Student: The target is the pilus assembly protein PilZ from Cellvibrionaceae: MNNQPPSSEQRQEYRLNSHETVFIELASASHDGQQPEEILVSQSVDISANGLQVLVNQPLEMNRILPVAVSLEDLETPINLITEVKWIIADETNEQWMVGLALLESDDTRLGEWKHLIAQRLLDTPE

The starting minibinder is: QRRKEFRDALFNFLFEADKEFKKELKELKEAGIVSEEAVKIIEQEFLQILSYKAKNFSDFRYFIDLISQ

Backbone model:
């Protein structure tokens, strides 16, 4: 009988407990440039090949598509990604929101580079 | 297009500020000037500083857009 562990179909579901600075562009309250874009500065709680978990100080909306840039210490440029808000856990007493962001495939991102970097970090992490 | 270009410029601006800050903080930690506990506090305070920089940059862009009409 086959007793193999879960297959690589869950590839890159391993998470790094990594506190990277994450810049998140929020759309203005009105459409198409009536208000300045707002950049939310946050910190990751963990990162993976397929997503980010971030702590933010204002509420976000479910299913919003948000451009982000992740600041990784060892790089000379930020990693630009497109994300979708998948879940939100509010802690309104502390004005904090834990937000799960899924990485979307898009032609204008560095998603492939992101996945390679996460894989490299997982290989470099001691047990 | 132009909106994406401004967004990318702001991201790069904030990235450079964050990178320089973390480099300097690392040097202070390695020199023994700040403790591990102090580093965590300083990093949290710096997130507020970055938020302020982002707001100022966005306000400047809004002003430029107004005068370019």

Tutor: All structures and effects on binding here are computed predictions, not measurements.

Student: What does L14E+Y62F do? The binder's Leu14 rests on target Phe23 and Ile39, and its Tyr62 on target Pro36.

Tutor: It is predicted to diminish binding greatly, and no reliable pose emerges. Burying a charge against hydrophobic residues is the likely problem, though the two mutations aren't separated.

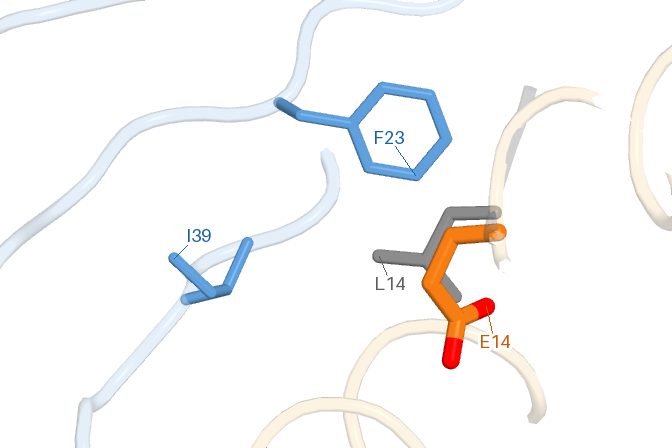
L14E beside target Phe23 and Ile39, with the old side chain gray, the new one orange and target residues blue. Each close-up shows one of several predicted models, with close polar atoms joined by dashes; the description keeps to bonds found in a majority of the models.

Student: And L47I+S51Q, in the second helix? Leu47 contacts target Gln43, while Ser51 only grazes target Val41.

Tutor: This pair is predicted to boost binding and becomes the current lead. Ile47 touches target Val41 and Gln43, and Gln51 hydrogen-bonds to the backbone of target Ile39 and Val41. Glutamine probably reaches polar groups on that strand that are too distant for serine.

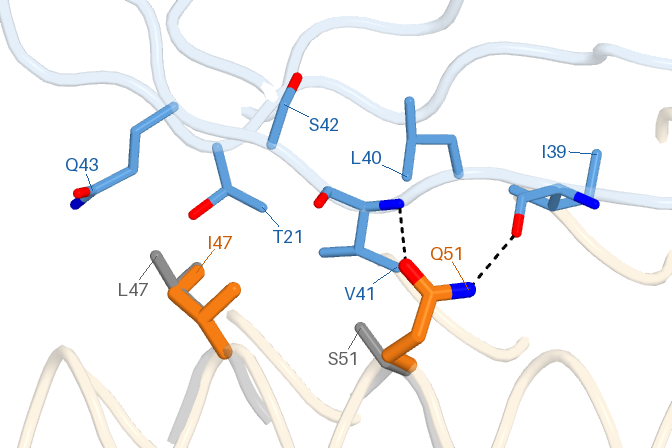
L47I+S51Q along target residues Ile39 to Gln43.

Student: What about R2K+N12D+Q51L? Arg2 has no lasting contact, Asn12 brushes target Pro78, and Gln51 makes those backbone bonds.

Tutor: Predicted binding diminishes. Lys2 and Asp12 stay peripheral. Leu51 still lies against target Leu40 and Val41, but its side chain cannot hydrogen-bond, which plausibly explains the loss.

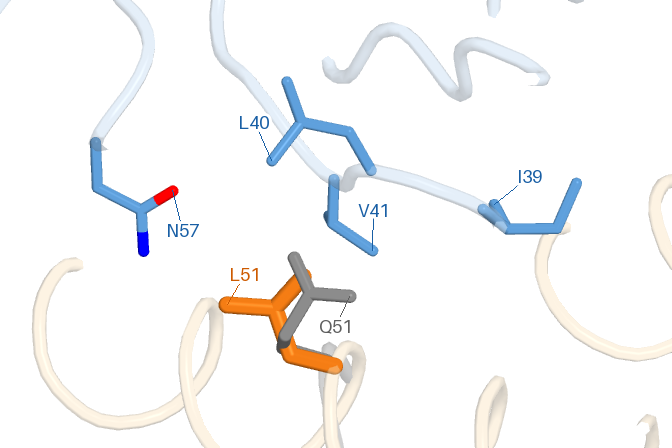
Q51L beside target Ile39, Leu40 and Val41.

Student: In R3A+R7Y+D8Q, Arg3 and Asp8 hardly reach the target, but Arg7 forms a salt bridge with target Glu25 and touches Pro67. What happens?

Tutor: Predicted binding is about the same, so the current lead stays. The pose shifts, and Tyr7 lies along target Pro36 to Ile39, bonding to the Glu37 backbone. These contacts may offset the lost salt bridge.

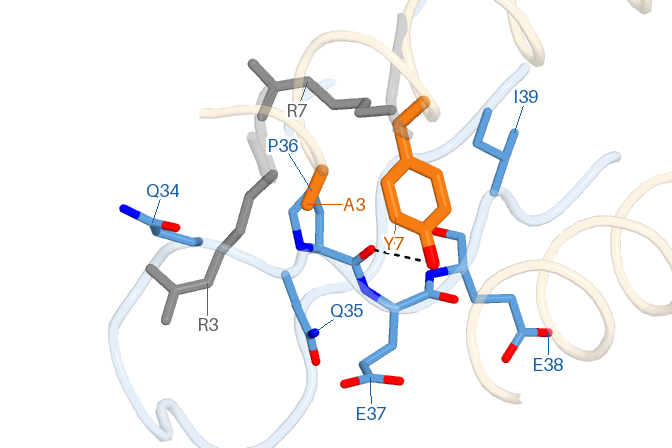
R3A+R7Y near target Gln34 to Ile39, with the old binder laid onto the new pose.

Student: How does F15H fare? Phe15 sits against target Ser71, Glu76, Thr77 and Pro78.

Tutor: It is predicted to boost binding and joins the current lead. His15 keeps most of that packing and adds hydrogen bonds to target Ser71 and the Leu75 backbone. A compact ring with polar nitrogens seems to suit this partly polar site.

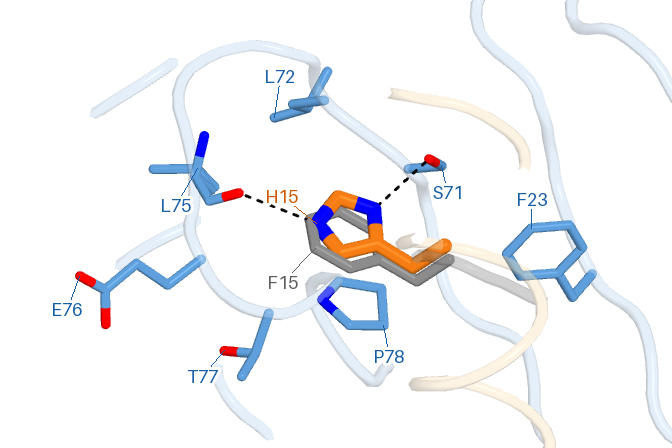
F15H among target Ser71, Leu75, Thr77 and Pro78.

Student: And R7K+L50Y? Arg7 meets target Glu25 and Pro67, and Leu50 leans on target Val41.

Tutor: Binding is predicted to diminish sharply. Lys7 keeps the salt bridge but leaves target Pro67, while Tyr50 extends to target Thr21 and Phe23. Binder Gln51 loses its bond to target Val41, so the bulky ring may disturb its neighbor, though either mutation could be responsible.

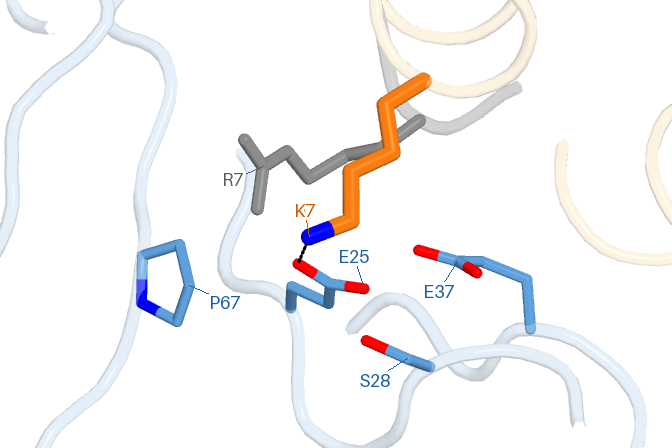
R7K near target Glu25 and Pro67.

Student: What of K22R+Q51H+A54L? Lys22 bonds to target Thr21 and touches Glu73, Gln51 holds the target strand, and Ala54 meets target Ile39.

Tutor: This variant is predicted to diminish binding greatly. Arg22 keeps its bond to target Thr21, but His51 bonds only to target Ile39, and binder Ser58 loses target Glu37. Histidine may fit the strand less well than glutamine, and the larger Leu54 may crowd it.

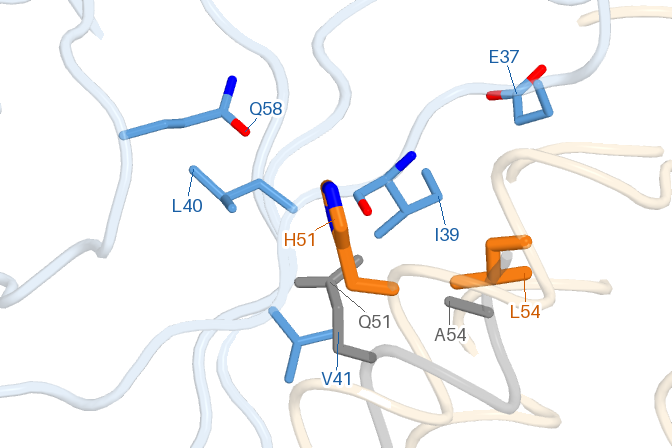
Q51H+A54L beside target Glu37, Ile39, Leu40 and Val41.

Student: D8Q+K22Q also replaces Lys22, along with Asp8, which skims target Asn80. Does that matter?

Tutor: Predicted binding hardly moves. Gln22 gives up the bond to target Thr21, while Gln8 bonds to target Asn80 and binder Lys4 pairs with target Asp108. The gains and losses may cancel.

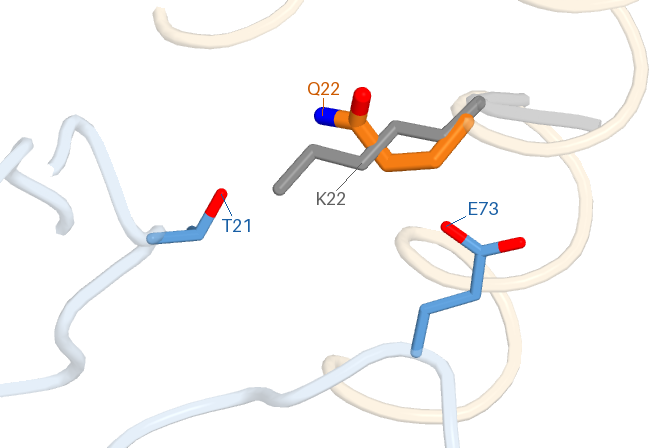
K22Q near target Thr21 and Glu73.

Student: What about K26R, where Lys26 has a salt bridge to target Glu73?

Tutor: The prediction is essentially unchanged. Arg26 makes the same bridge, so either positive side chain appears to serve.

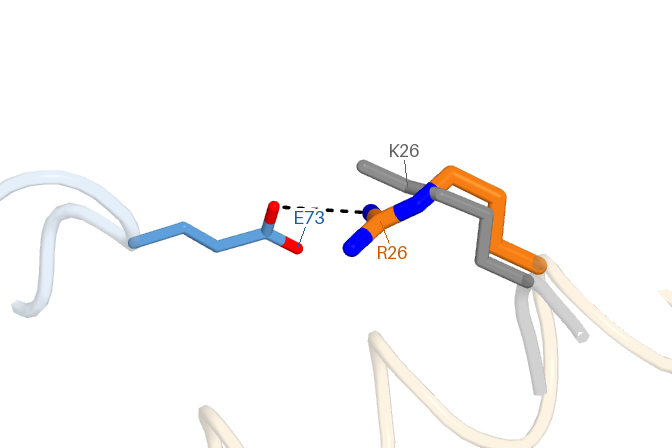
K26R beside target Glu73.

Student: And R7L+I47G? Arg7 pairs with target Glu25, and Ile47 rests on target Val41.

Tutor: Binding is predicted to stay about level. Leu7 touches target Glu25 and Pro67 without a salt bridge, and Gly47 scarcely reaches the target. Some backbone bonds also go. New packing elsewhere might compensate, but the contacts don't fully explain this tolerance.

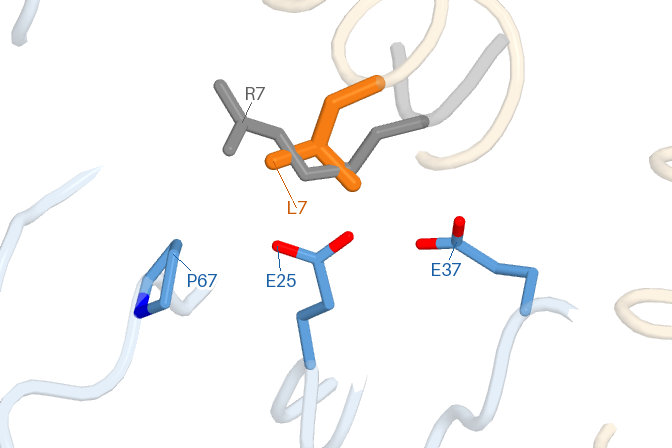
R7L near target Glu25, Glu37 and Pro67.

Student: How about H15V+K19R? His15 bonds to target Ser71 and the Leu75 backbone. Lys19 shares that backbone partner and touches target Glu73.

Tutor: Predicted binding diminishes steeply. The pose shifts, with Val15 against target Phe23 and Pro78, and Arg19 against target Glu76. Neither makes the former hydrogen bonds, which probably helped anchor the binder to this loop.

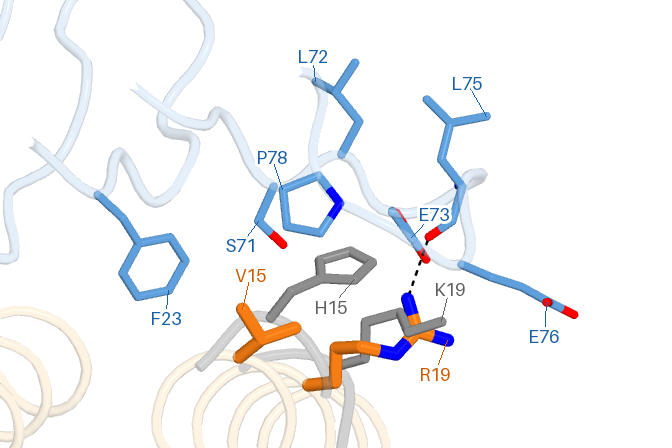
H15V+K19R among target Phe23, Ser71, Leu75, Glu76 and Pro78.

Student: What does F11Y+D18Q do? Phe11 nestles against target Phe23, Ile39 and Ala69, and Asp18 bonds to target Thr21 and Ser71.

Tutor: It is predicted to diminish binding. Tyr11 keeps the same partners, but Gln18 loses target Ser71, and binder Lys22 loses its contacts. The cause could be that thinner polar network, or a hydroxyl placed in a hydrophobic patch.

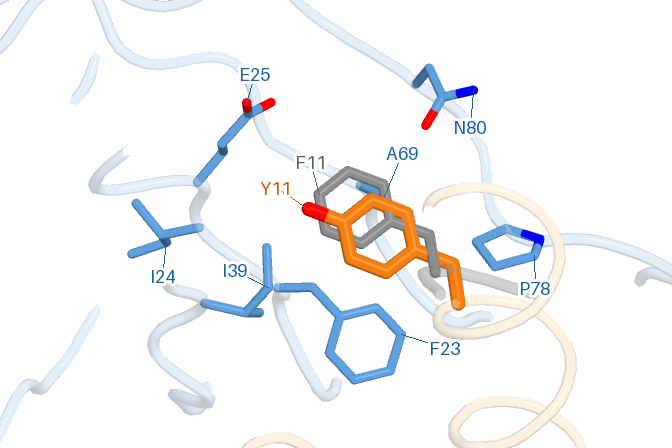
F11Y against target Phe23, Ile39 and Ala69.

Student: And K4R? In the current lead, Lys4 only just reaches target Asp108.

Tutor: No real change in binding is predicted, so it isn't kept. Arg4 forms a salt bridge with target Asp108, but such a pair may gain little when water competes for both charges.

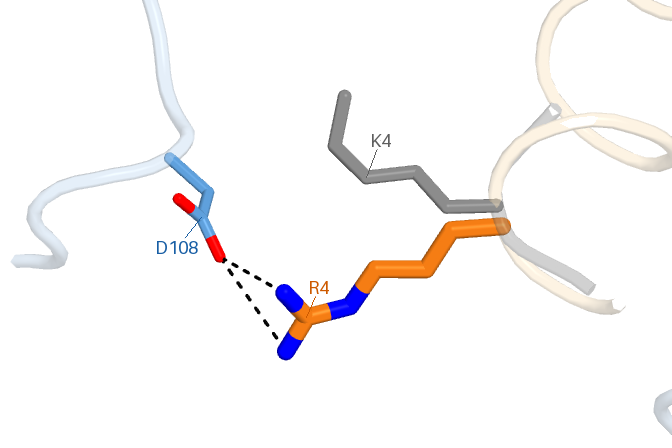
K4R beside target Asp108.

Student: What about N12V? Asn12 brushes target Thr77 and Pro78.

Tutor: Predicted binding holds steady. Val12 merely grazes target Pro78, suggesting that this position is too peripheral to matter much.

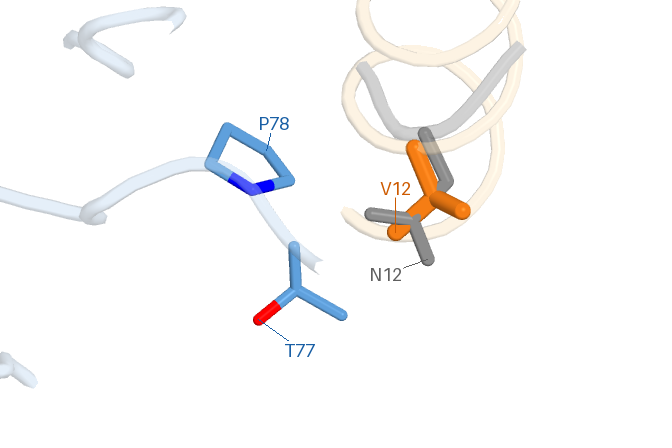
N12V near target Thr77 and Pro78.

Student: How does H15Y fare, given the bonds from His15 to target Ser71 and Leu75?

Tutor: Binding is predicted to diminish. Tyr15 packs broadly and bonds to the backbone of target Leu72 and Leu75, but not to Ser71, while binder Lys19 and Lys22 lose target Glu73. Phenylalanine and valine also lacked the bond to target Ser71, so histidine's advantage may lie there.

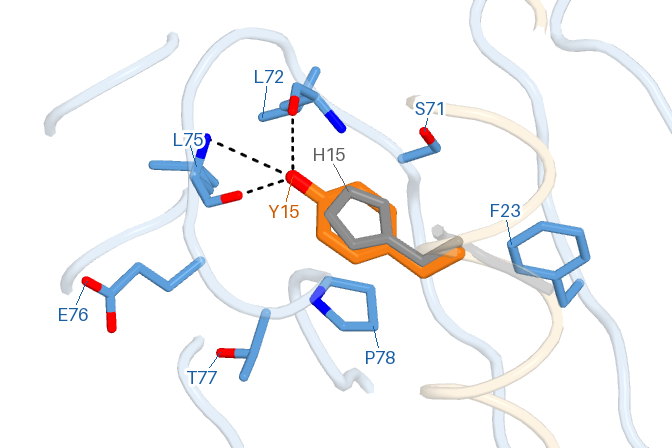
H15Y among target Ser71, Leu72, Leu75 and Pro78.

Student: And L14I+E16M? Leu14 contacts target Phe23, and Glu16 skims target Glu76.

Tutor: The pair is predicted to diminish binding. Both new residues keep those contacts, so the reason is unclear. Isoleucine branches nearer the backbone and may suit this helical position less well.

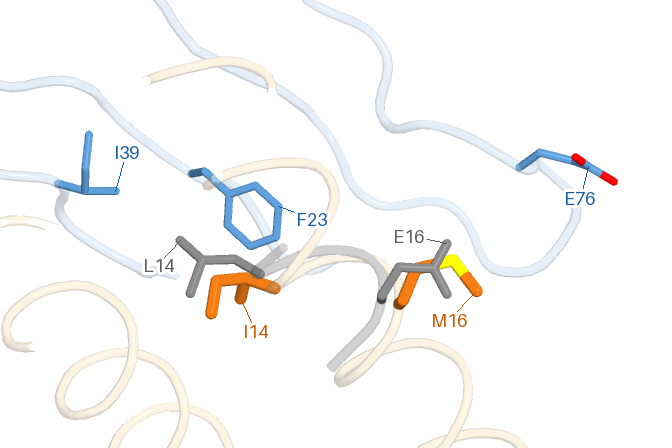
L14I+E16M near target Phe23, Ile39 and Glu76.

Student: What happens with R3N+F6R? Arg3 grazes target Ala29, and Phe6 lies against target Glu37.

Tutor: A boost in binding is predicted, making this the current lead. Asn3 settles against target Ser28, and Arg6 forms a salt bridge with target Glu37. A positive charge probably complements that carboxylate better than a phenyl ring does.

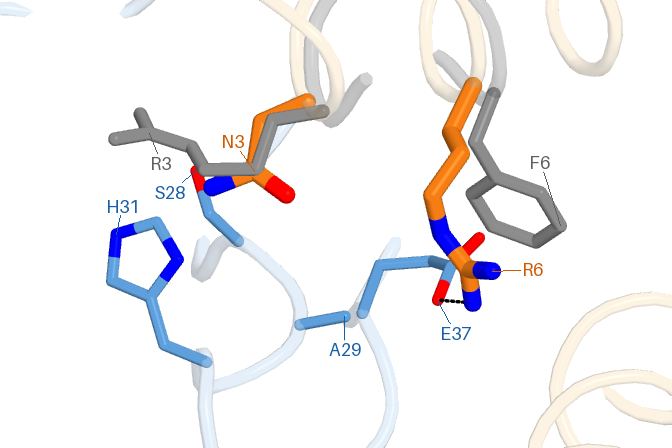
R3N+F6R near target Ser28, Ala29 and Glu37.

Student: And K4R+F46S+S58V? Lys4 now touches target Asp108, Phe46 has no consistent contact, and Ser58 bonds to the backbone of target Glu37.

Tutor: Together they are predicted to boost binding, and all three are carried forward. Arg4 engages target Asp108 through a salt bridge and a backbone bond, Ser46 stays clear, and Val58 trades its predecessor's hydrogen bond for packing. Binder Phe11 also gains target Ile24 and Glu25. K4R alone was neutral earlier, so the gain may depend on its companions or the changed background.

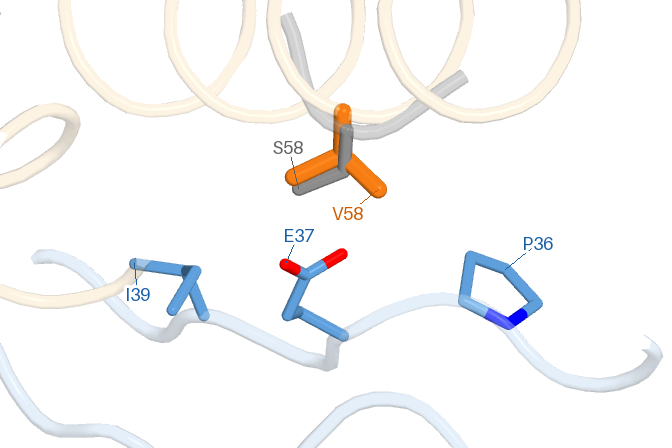
S58V beside target Pro36, Glu37 and Ile39.

Student: What does R6F do? It restores phenylalanine where Arg6 pairs with target Glu37.

Tutor: Predicted binding diminishes. Phe6 touches target Glu37 without a salt bridge, and binder Arg4 and Phe11 lose some packing. This single mutation shows that arginine itself helps here, probably through its charge.

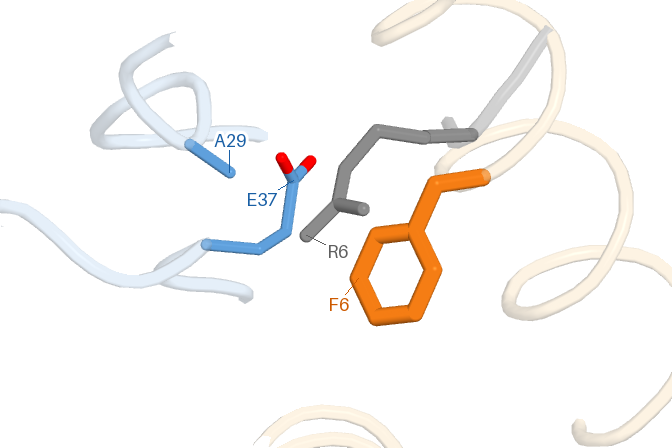
R6F near target Ala29 and Glu37.

Student: Which design is best overall?

Tutor: The current lead, R3N+K4R+F6R+F15H+F46S+L47I+S51Q+S58V. Its interface is confidently modelled, and these mutations together are predicted to boost binding greatly over the start. Its sequence is: QRNRERRDALFNFLHEADKEFKKELKELKEAGIVSEEAVKIIEQESIQILQYKAKNFVDFRYFIDLISQ

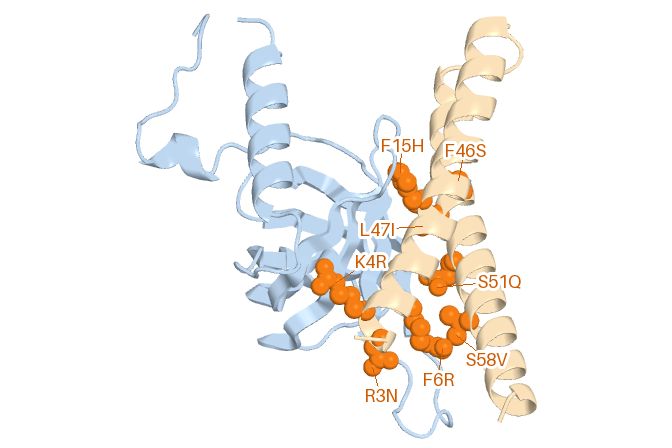
The final complex, with the target pale blue, the binder pale orange and side chains that differ from the start as orange spheres.

Student: So what does this target want from a binder?

Tutor: The predictions favor a hydrophobic center, with binder Leu10, Phe11, Leu14, Leu50 and Ala54 covering the strands that carry target Phe23, Ile39, Val41 and Ala69. Around it, they favor polar side chains of suitable reach: Gln51 for the backbone of target Ile39 and Val41, His15 for target Ser71 and Leu75, and Asp18 for target Thr21 and Ser71. At the acidic rim, Arg6 suits target Glu37, and Arg4 may help at target Asp108. Binder positions 8, 12 and 26 look tolerant.

They disfavor phenylalanine at binder position 6 and the other residues tried at 15. With less certainty, since those mutations came in groups, they also argue against replacing Gln51, putting charge or early branching at 14, adding a hydroxyl at 11, or enlarging 50 or 54.